Client: My target is a pyrin domain-containing protein from Xenopus tropicalis, and my starting design is a 64-residue minibinder. How does it sit?

Target: MGKTTWDALVLTLGNLPPEKFIMFKGKLNNFNVPGINRVTRSELEGKSVIDVADLLIRRYTKAKGIQVTLMVLAEIGEREACEELREALKGVEDYNEPMETADSMR

Starting design: SLLELLKEFKEFFFEMKASYKERIKGASGEEKKELKEDMKFVFSEFEEMYNDLAEKAKKEAKKQ

Structure prediction before any mutation:
Amino acid sequence: MGKTTWDALVLTLGNLPPEKFIMFKGKLNNFNVPGINRVTRSELEGKSVIDVADLLIRRYTKAKGIQVTLMVLAEIGEREACEELREALKGVEDYNEPMETADSMR
Amino acid sequence: SLLELLKEFKEFFFEMKASYKERIKGASGEEKKELKEDMKFVFSEFEEMYNDLAEKAKKEAKKQ
Repeated sequence: MGKTTWDALVLTLGNLPPEKFIMFKGKLNNFNVPGINRVTRSELEGKSVIDVADLLIRRYTKAKGIQVTLMVLAEIGEREACEELREALKGVEDYNEPMETADSMR
Repeated sequence: SLLELLKEFKEFFFEMKASYKERIKGASGEEKKELKEDMKFVFSEFEEMYNDLAEKAKKEAKKQ
């Protein structure tokens, strides 16, 4: 069970068959989110699961990166991977940051 | 924070719903049918994911 959003993405994408990961990159390359630069082919070519997970968070942030991943997985026919991502996110803790703790201390 | 994540998740959800509706409007035949089915599945998963995260936020709030 992953402890960060990145861990959940790596687990989910890493469990994809190699041909499906190639399809994931292809669908992601053609995925448009208003106000966010499209991920280009050059940014994806030759990239590992780890690199792509990092890119998803850097390009979209945690919240949007999760949702983009879900949409792309669904559109390449990987509904079980979508369920795996949702389950992995139950263990994620990298959004429980010190600001929430600081407010509790006051 | 989890609460901030939930807010961003909800806002993006409505943006993507609008995007899917536009794609469906511009599609025809089998493509349109497939987009409608994808939309139904994706937003069901979004709702489940949101509910899971919201339940976690409630548990964390009770610990405070």

Consultant: Every structure and outcome here comes from a computational model and is unverified by measurement. The binder lays two helices against a mostly helical surface. The first runs from the target's Tyr95 past Gln67 and Met71 to Glu75. The second returns across the target's Arg79, Cys82, Leu70 and Arg86, ending near Asn96.

Client: Starting with the binder's Asp52→Glu, which way does binding move?

Consultant: No shift is predicted. On the second helix, either acid forms a salt bridge with the target's Arg86 and rests against Lys90, so the extra length seems to matter little. Asp52 stays.

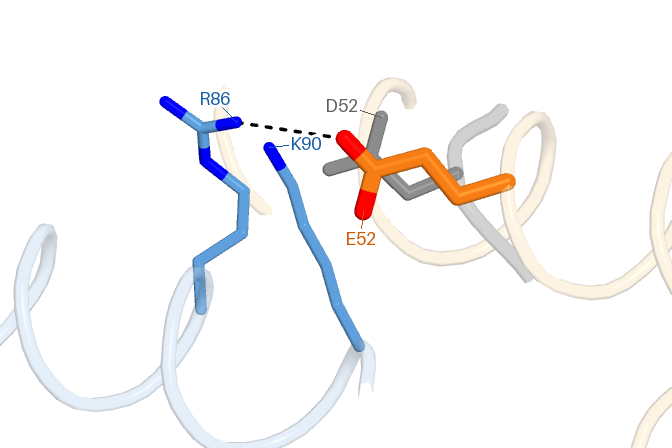
Asp52→Glu beside the target's Arg86 and Lys90, with the old side chain gray, the new one orange and target residues blue. In every panel, a dashed line is a polar contact in that particular model; some don't hold up in repeat predictions, and the text doesn't count them.

Client: What is the expected affinity change for the Ser19→Tyr variant?

Consultant: An increase is expected. Ser19, on the first helix, has no lasting contact with the target. Tyrosine reaches the target's Phe31 and Asn32 and hydrogen-bonds to the Asn32 backbone. Engaging this loop apparently outweighs the binder's Phe12 losing touch with the target's Met71. This variant becomes the running best.

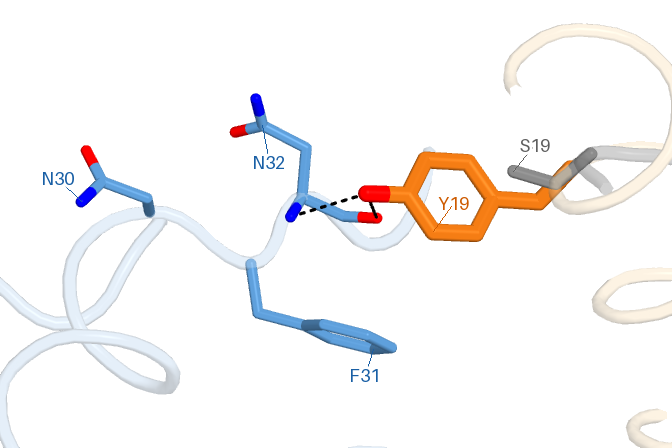
Ser19→Tyr with the target's Asn30, Phe31 and Asn32.

Client: Does binding survive Phe41→His intact?

Consultant: No, it is predicted to weaken sharply. Phe41, on the second helix, lies against the target's Ala74, Arg79 and Cys82. With histidine the model cannot place the binder reliably, so there are no new contacts to interpret. A smaller, more polar ring plausibly covers that patch poorly. Phe41 stays.

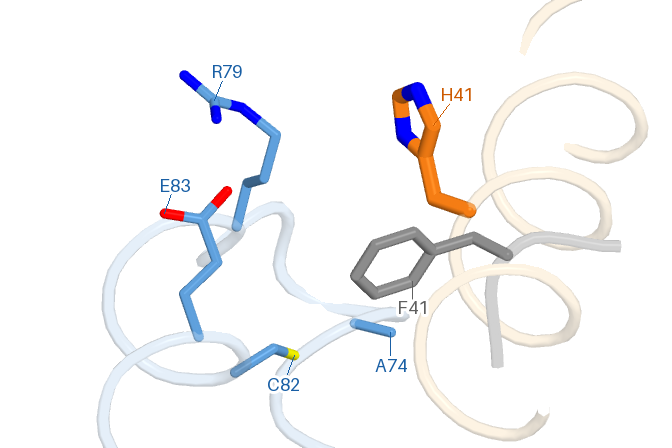
Phe41→His with the target's Ala74, Arg79, Cys82 and Glu83.

Client: Does Tyr19→Trp reduce how well the binder holds on?

Consultant: Yes, the modelled hold is reduced. Tryptophan keeps the target's Phe31 and the backbone hydrogen bond, but leans on Met71 instead of Asn32. The binder's neighboring Tyr20 also loses its hydrogen bond to the target's Glu75. Since tyrosine beats both serine and tryptophan, the site seems to reward reach but limit bulk. Tyr19 stays.

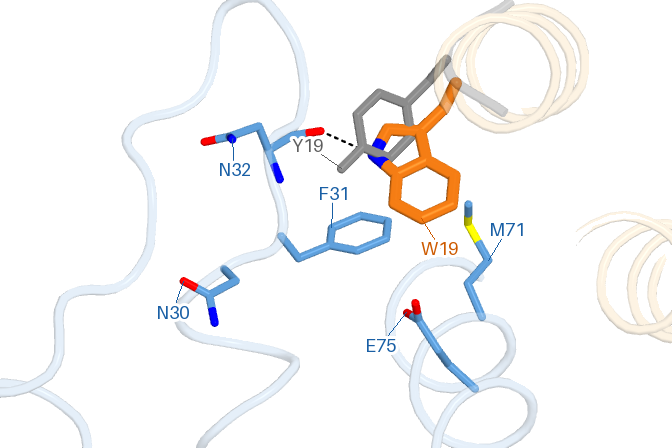
Tyr19→Trp with the target's Asn30, Phe31, Asn32, Met71 and Glu75.

Client: Does Leu5→Ile improve binding, or is it a liability?

Consultant: Neither, by the prediction. Early in the first helix, leucine touches the target's Ala63 and Tyr95, while isoleucine keeps only Tyr95. The Ala63 contact looks dispensable, but with nothing gained, Leu5 remains.

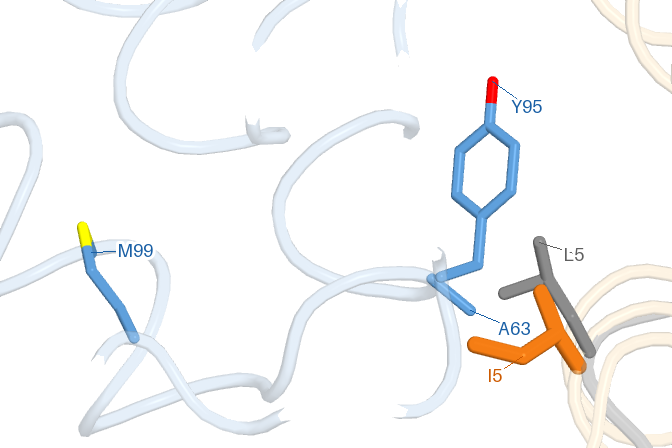
Leu5→Ile with the target's Ala63, Tyr95 and Met99.

Client: Does Leu2→Gln bring stronger binding than the running best?

Consultant: No, computed binding weakens. At the tip of the first helix, Leu2 nestles against the target's Tyr95, and their backbones share a hydrogen bond. Glutamine keeps no consistent contact, suggesting that a nonpolar side chain helps hold this end down. Leu2 is kept.

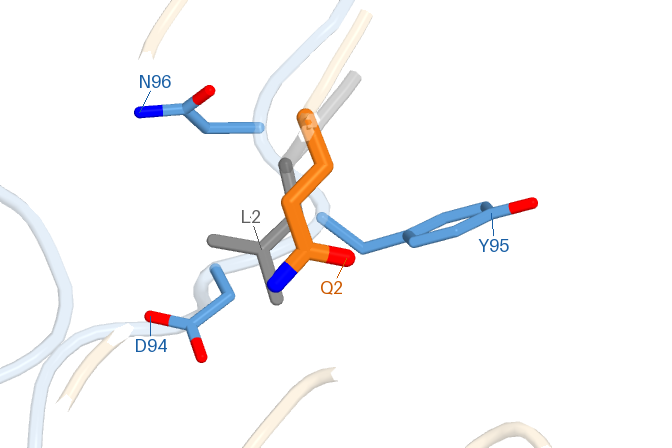
Leu2→Gln with the target's Asp94, Tyr95 and Asn96.

Client: For Glu45→Met, in which direction does binding go?

Consultant: Steeply upward, the model predicts. Glu45, in the middle of the second helix, pairs with the target's Arg86 but also sits near the like-charged Glu83. Methionine gives up the salt bridge and fits against the target's Leu70, Cys82, Glu83 and Arg86. The likely benefit is a filled, partly nonpolar hollow together with relief from repulsion, though this variant cannot separate the two. Met45 joins Tyr19 in the running best.

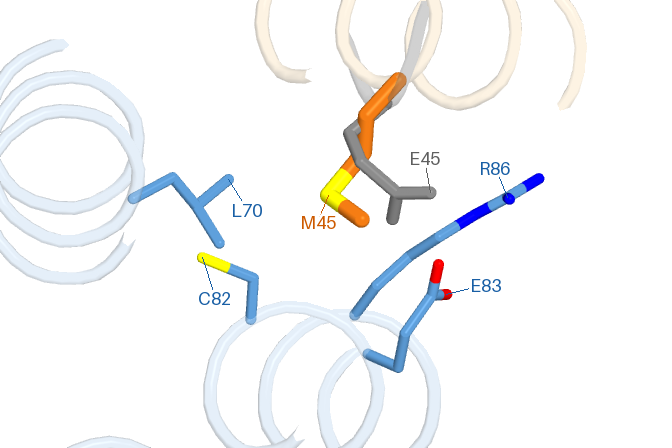
Glu45→Met with the target's Leu70, Cys82, Glu83 and Arg86.

Client: What should happen to affinity with Asp38→Trp?

Consultant: A decrease is predicted. Asp38, on the second helix, touches the target's Glu75. Tryptophan adds contact with Met71 and Ala74 and a hydrogen bond to the Met71 backbone, which does not explain a loss. The large ring may disturb its surroundings, since the binder's Met16 loses the target's Val33. Asp38 stays.

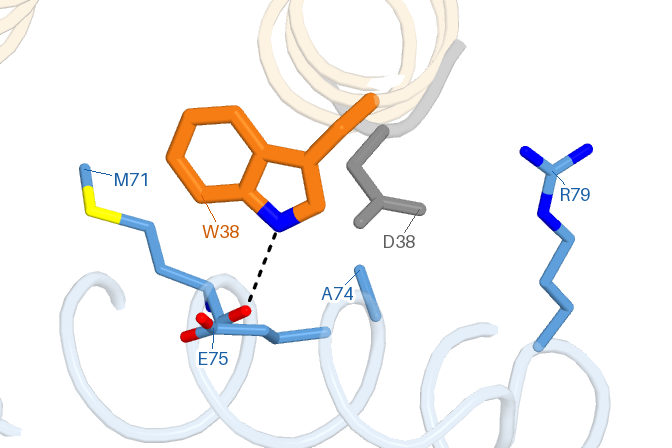
Asp38→Trp with the target's Met71, Ala74, Glu75 and Arg79.

Client: Does binding come through Phe46→Lys unharmed?

Consultant: Yes, it is predicted to stay about level. From the second helix, Phe46 covers the target's Gln67, Leu70 and Met71. Lysine trades that packing for a hydrogen bond to Gln67, which perhaps compensates. A central aromatic residue can be more replaceable than it looks, though the running best keeps Phe46.

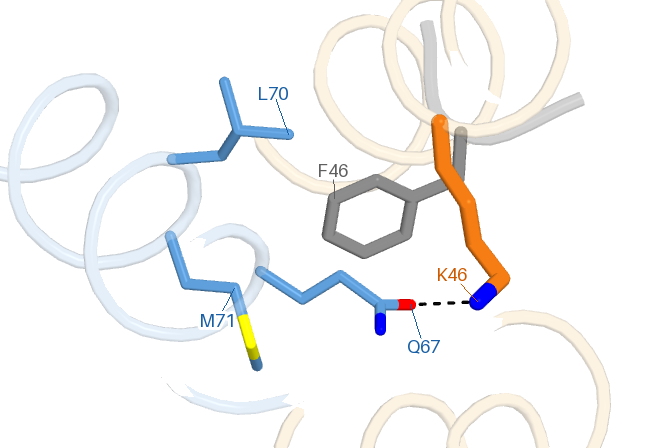
Phe46→Lys with the target's Gln67, Leu70 and Met71.

Client: Does Glu60→Arg loosen the binder's hold?

Consultant: No, the predicted hold becomes firmer. Near the end of the second helix, Glu60 lies close to the target's Glu97, another negative charge. Arginine instead lies along the target's Glu100 and forms a salt bridge with it. Reversing the charge probably suits this acidic stretch, and Arg60 is carried forward.

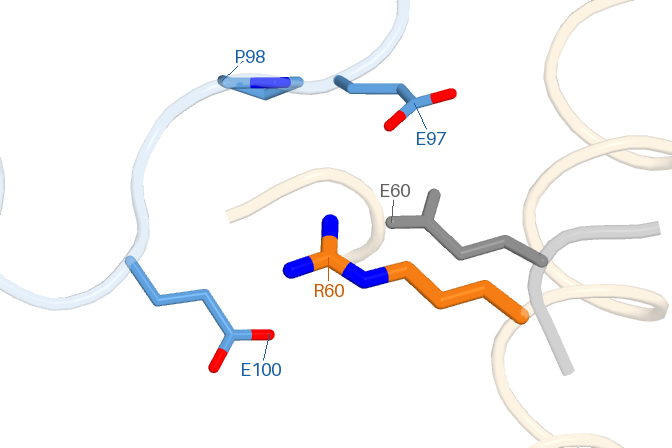
Glu60→Arg with the target's Glu97, Pro98 and Glu100.

Client: Is Met16→Ser a help or a liability?

Consultant: The model makes it a liability. Met16, on the first helix, spans the target's Val33 and Met71, whereas serine touches only Met71. The binder's Tyr19 also lets go of the target's Asn32, so the long nonpolar chain may support the whole loop contact. Met16 stays.

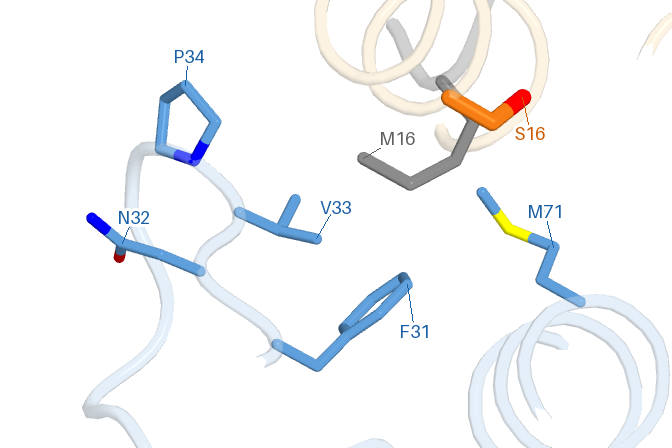
Met16→Ser with the target's Phe31, Asn32, Val33, Pro34 and Met71.

Client: Does Phe12→Tyr bind more strongly than the running best?

Consultant: No, weaker binding is predicted. Phe12, on the first helix, sits among the target's Val33, Lys64, Gln67 and Val68. Tyrosine keeps Lys64 and Gln67 and picks up Ala63, but loses both valines. The added hydroxyl may keep the ring from settling against those nonpolar side chains. Phe12 stays.

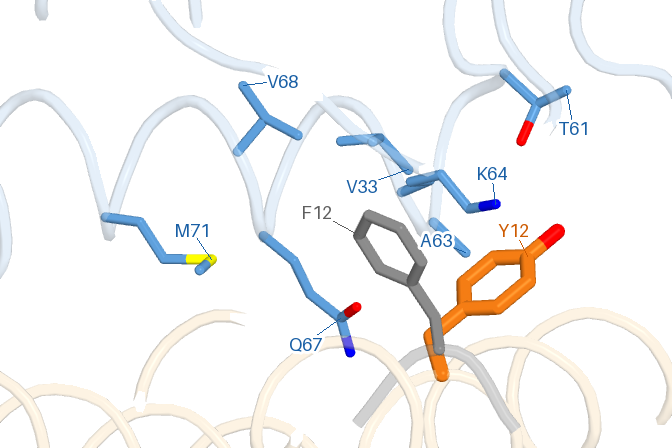
Phe12→Tyr with target residues including Val33, Ala63, Lys64, Gln67 and Val68.

Client: Which way does Arg23→Glu move binding?

Consultant: Far downward, according to the prediction. Late in the first helix, Arg23 forms a salt bridge with the target's Glu75, despite lying near the positive Lys27. Glutamate loses the bridge and only grazes Lys27, and the binder's Tyr19 comes away from the target's Asn32. Pairing with Glu75 appears to matter much more than avoiding Lys27, so Arg23 remains.

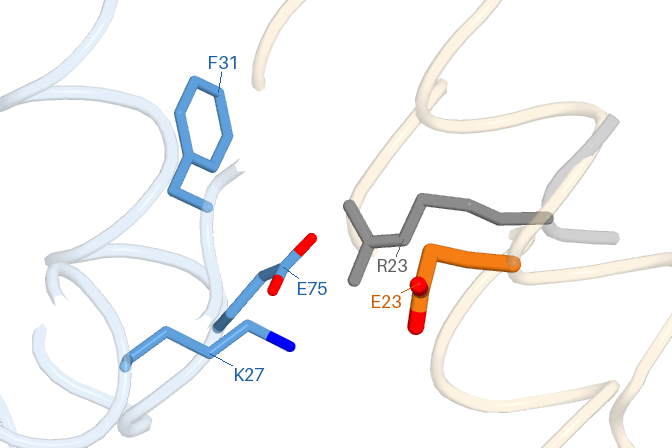
Arg23→Glu with the target's Lys27, Phe31 and Glu75.

Client: How is affinity expected to respond to Asp52→Tyr?

Consultant: It is expected to fall. Tyrosine lies against the target's Lys90 and hydrogen-bonds to its backbone, but gives up the salt bridge with Arg86. Glutamate keeps that bridge and is neutral, so the negative charge is probably what counts here. Asp52 stays.

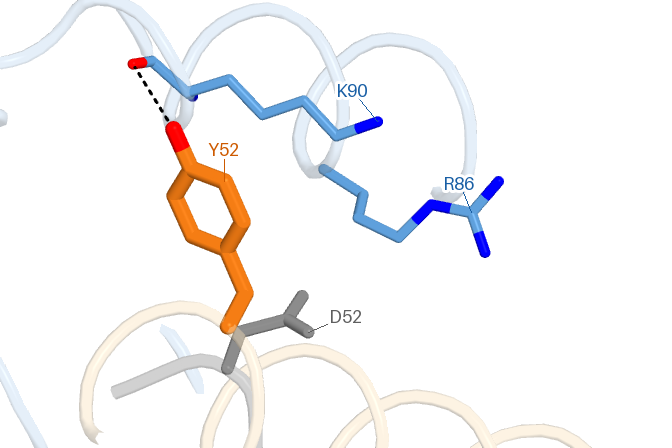
Asp52→Tyr with the target's Arg86 and Lys90.

Client: Is binding preserved with Val42→Met?

Consultant: No, predicted binding drops heavily. Val42, on the second helix, rests on the target's Met71. Methionine keeps that contact and adds Ala74, yet the binder's Tyr19 loses its hydrogen bond to the target's Asn32. The contacts hardly account for so large a drop, but a longer side chain may crowd a snug spot. Val42 is retained.

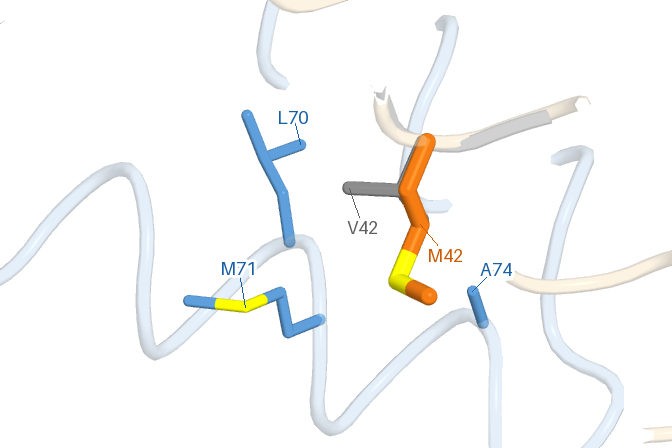
Val42→Met with the target's Leu70, Met71 and Ala74.

Client: Does Phe12→Val lessen the hold on the target?

Consultant: Yes, the computed hold is reduced, and the binder shifts its position. Like tyrosine, valine touches the target's Ala63, Lys64 and Gln67 but misses Val33 and Val68. With both a smaller and a more polar replacement losing the same partners, the site seems to need phenylalanine's mix of size and nonpolarity. Phe12 stays.

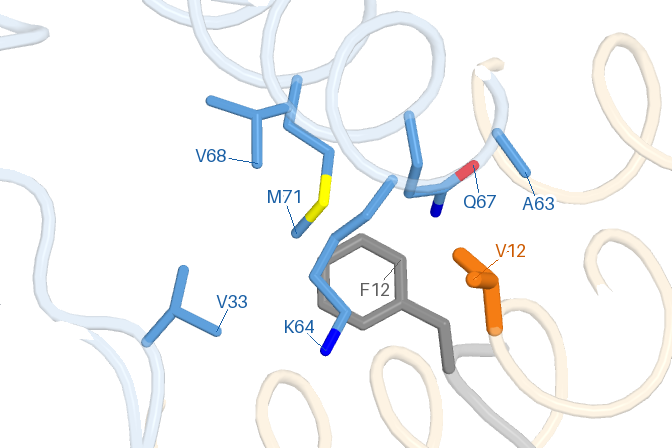
Phe12→Val with target residues including Val33, Ala63, Lys64, Gln67 and Val68.

Client: Does Glu37→Gln help binding or hurt it?

Consultant: It is predicted to be neutral. This second-helix position hydrogen-bonds to the target's Arg79 through its backbone, which either residue can do. The side-chain charge appears to add little, and Glu37 remains.

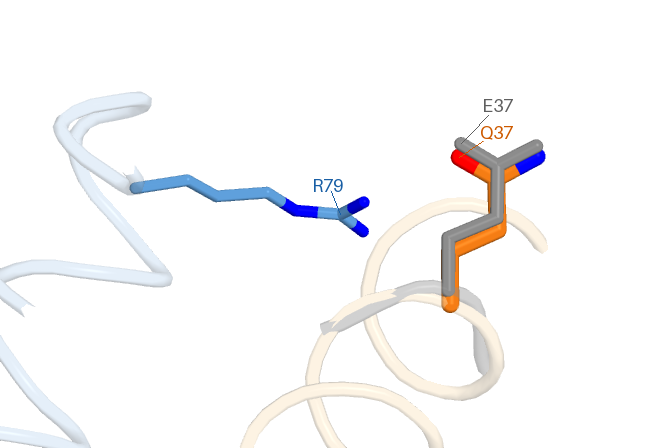
Glu37→Gln with the target's Arg79.

Client: Does Phe13→Asn give stronger binding than the running best?

Consultant: Yes, stronger binding is predicted. Phe13, on the first helix, only brushes the target's Gln67, while asparagine hydrogen-bonds to it. A small amide is plausibly a better partner for that glutamine than a scarcely engaged ring. Asn13 is carried forward.

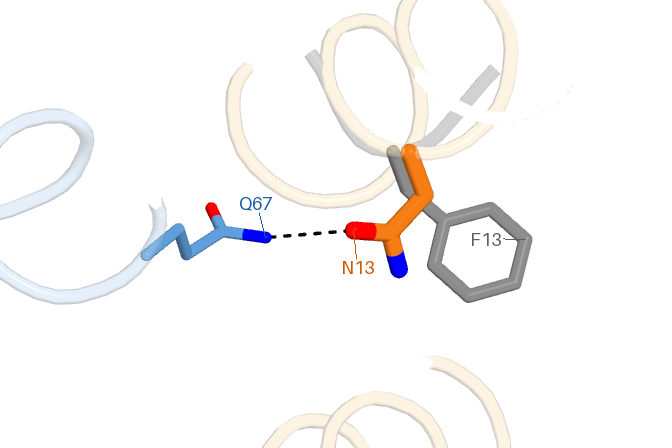
Phe13→Asn with the target's Gln67.

Client: Which design comes out best overall?

Consultant: The one carrying Phe13→Asn + Ser19→Tyr + Glu45→Met + Glu60→Arg. It is predicted to bind far better than the starting design, and the model is confident about its interface.

Final design: SLLELLKEFKEFNFEMKAYYKERIKGASGEEKKELKEDMKFVFSMFEEMYNDLAEKAKKRAKKQ

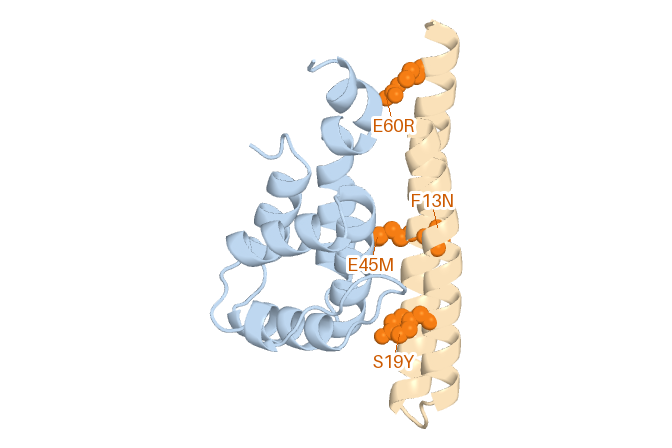
The whole final complex, with the target pale blue, the binder pale orange and side chains that differ from the start as orange spheres.

Client: So what does this target want from a binder?

Consultant: The predictions favor well-fitted nonpolar side chains across the center. That means the binder's Phe12 against the target's Val33 and Val68, Met16 between Val33 and Met71, Phe41 over Ala74 and Cys82, a compact Val42 on Met71, and Met45 reaching Leu70 and Cys82. At the binder's tip, they prefer leucine to glutamine at position 2.

Around that center, they favor matched polar partners: the binder's Tyr19 at the target's Asn32 backbone, Asn13 at Gln67, Arg23 opposite Glu75, an acid at position 52 opposite Arg86, and Arg60 beside Glu97 and Glu100. Binder positions 5, 37 and 46 tolerate the replacements tried.

The predictions argue against acids at binder positions 23, 45 and 60, which all face target glutamates, and against smaller or more polar residues at 12, 16 and 41. They also disfavor tryptophan at 19 or 38 and methionine at 42, where extra bulk reaches new parts of the target yet lowers modelled binding.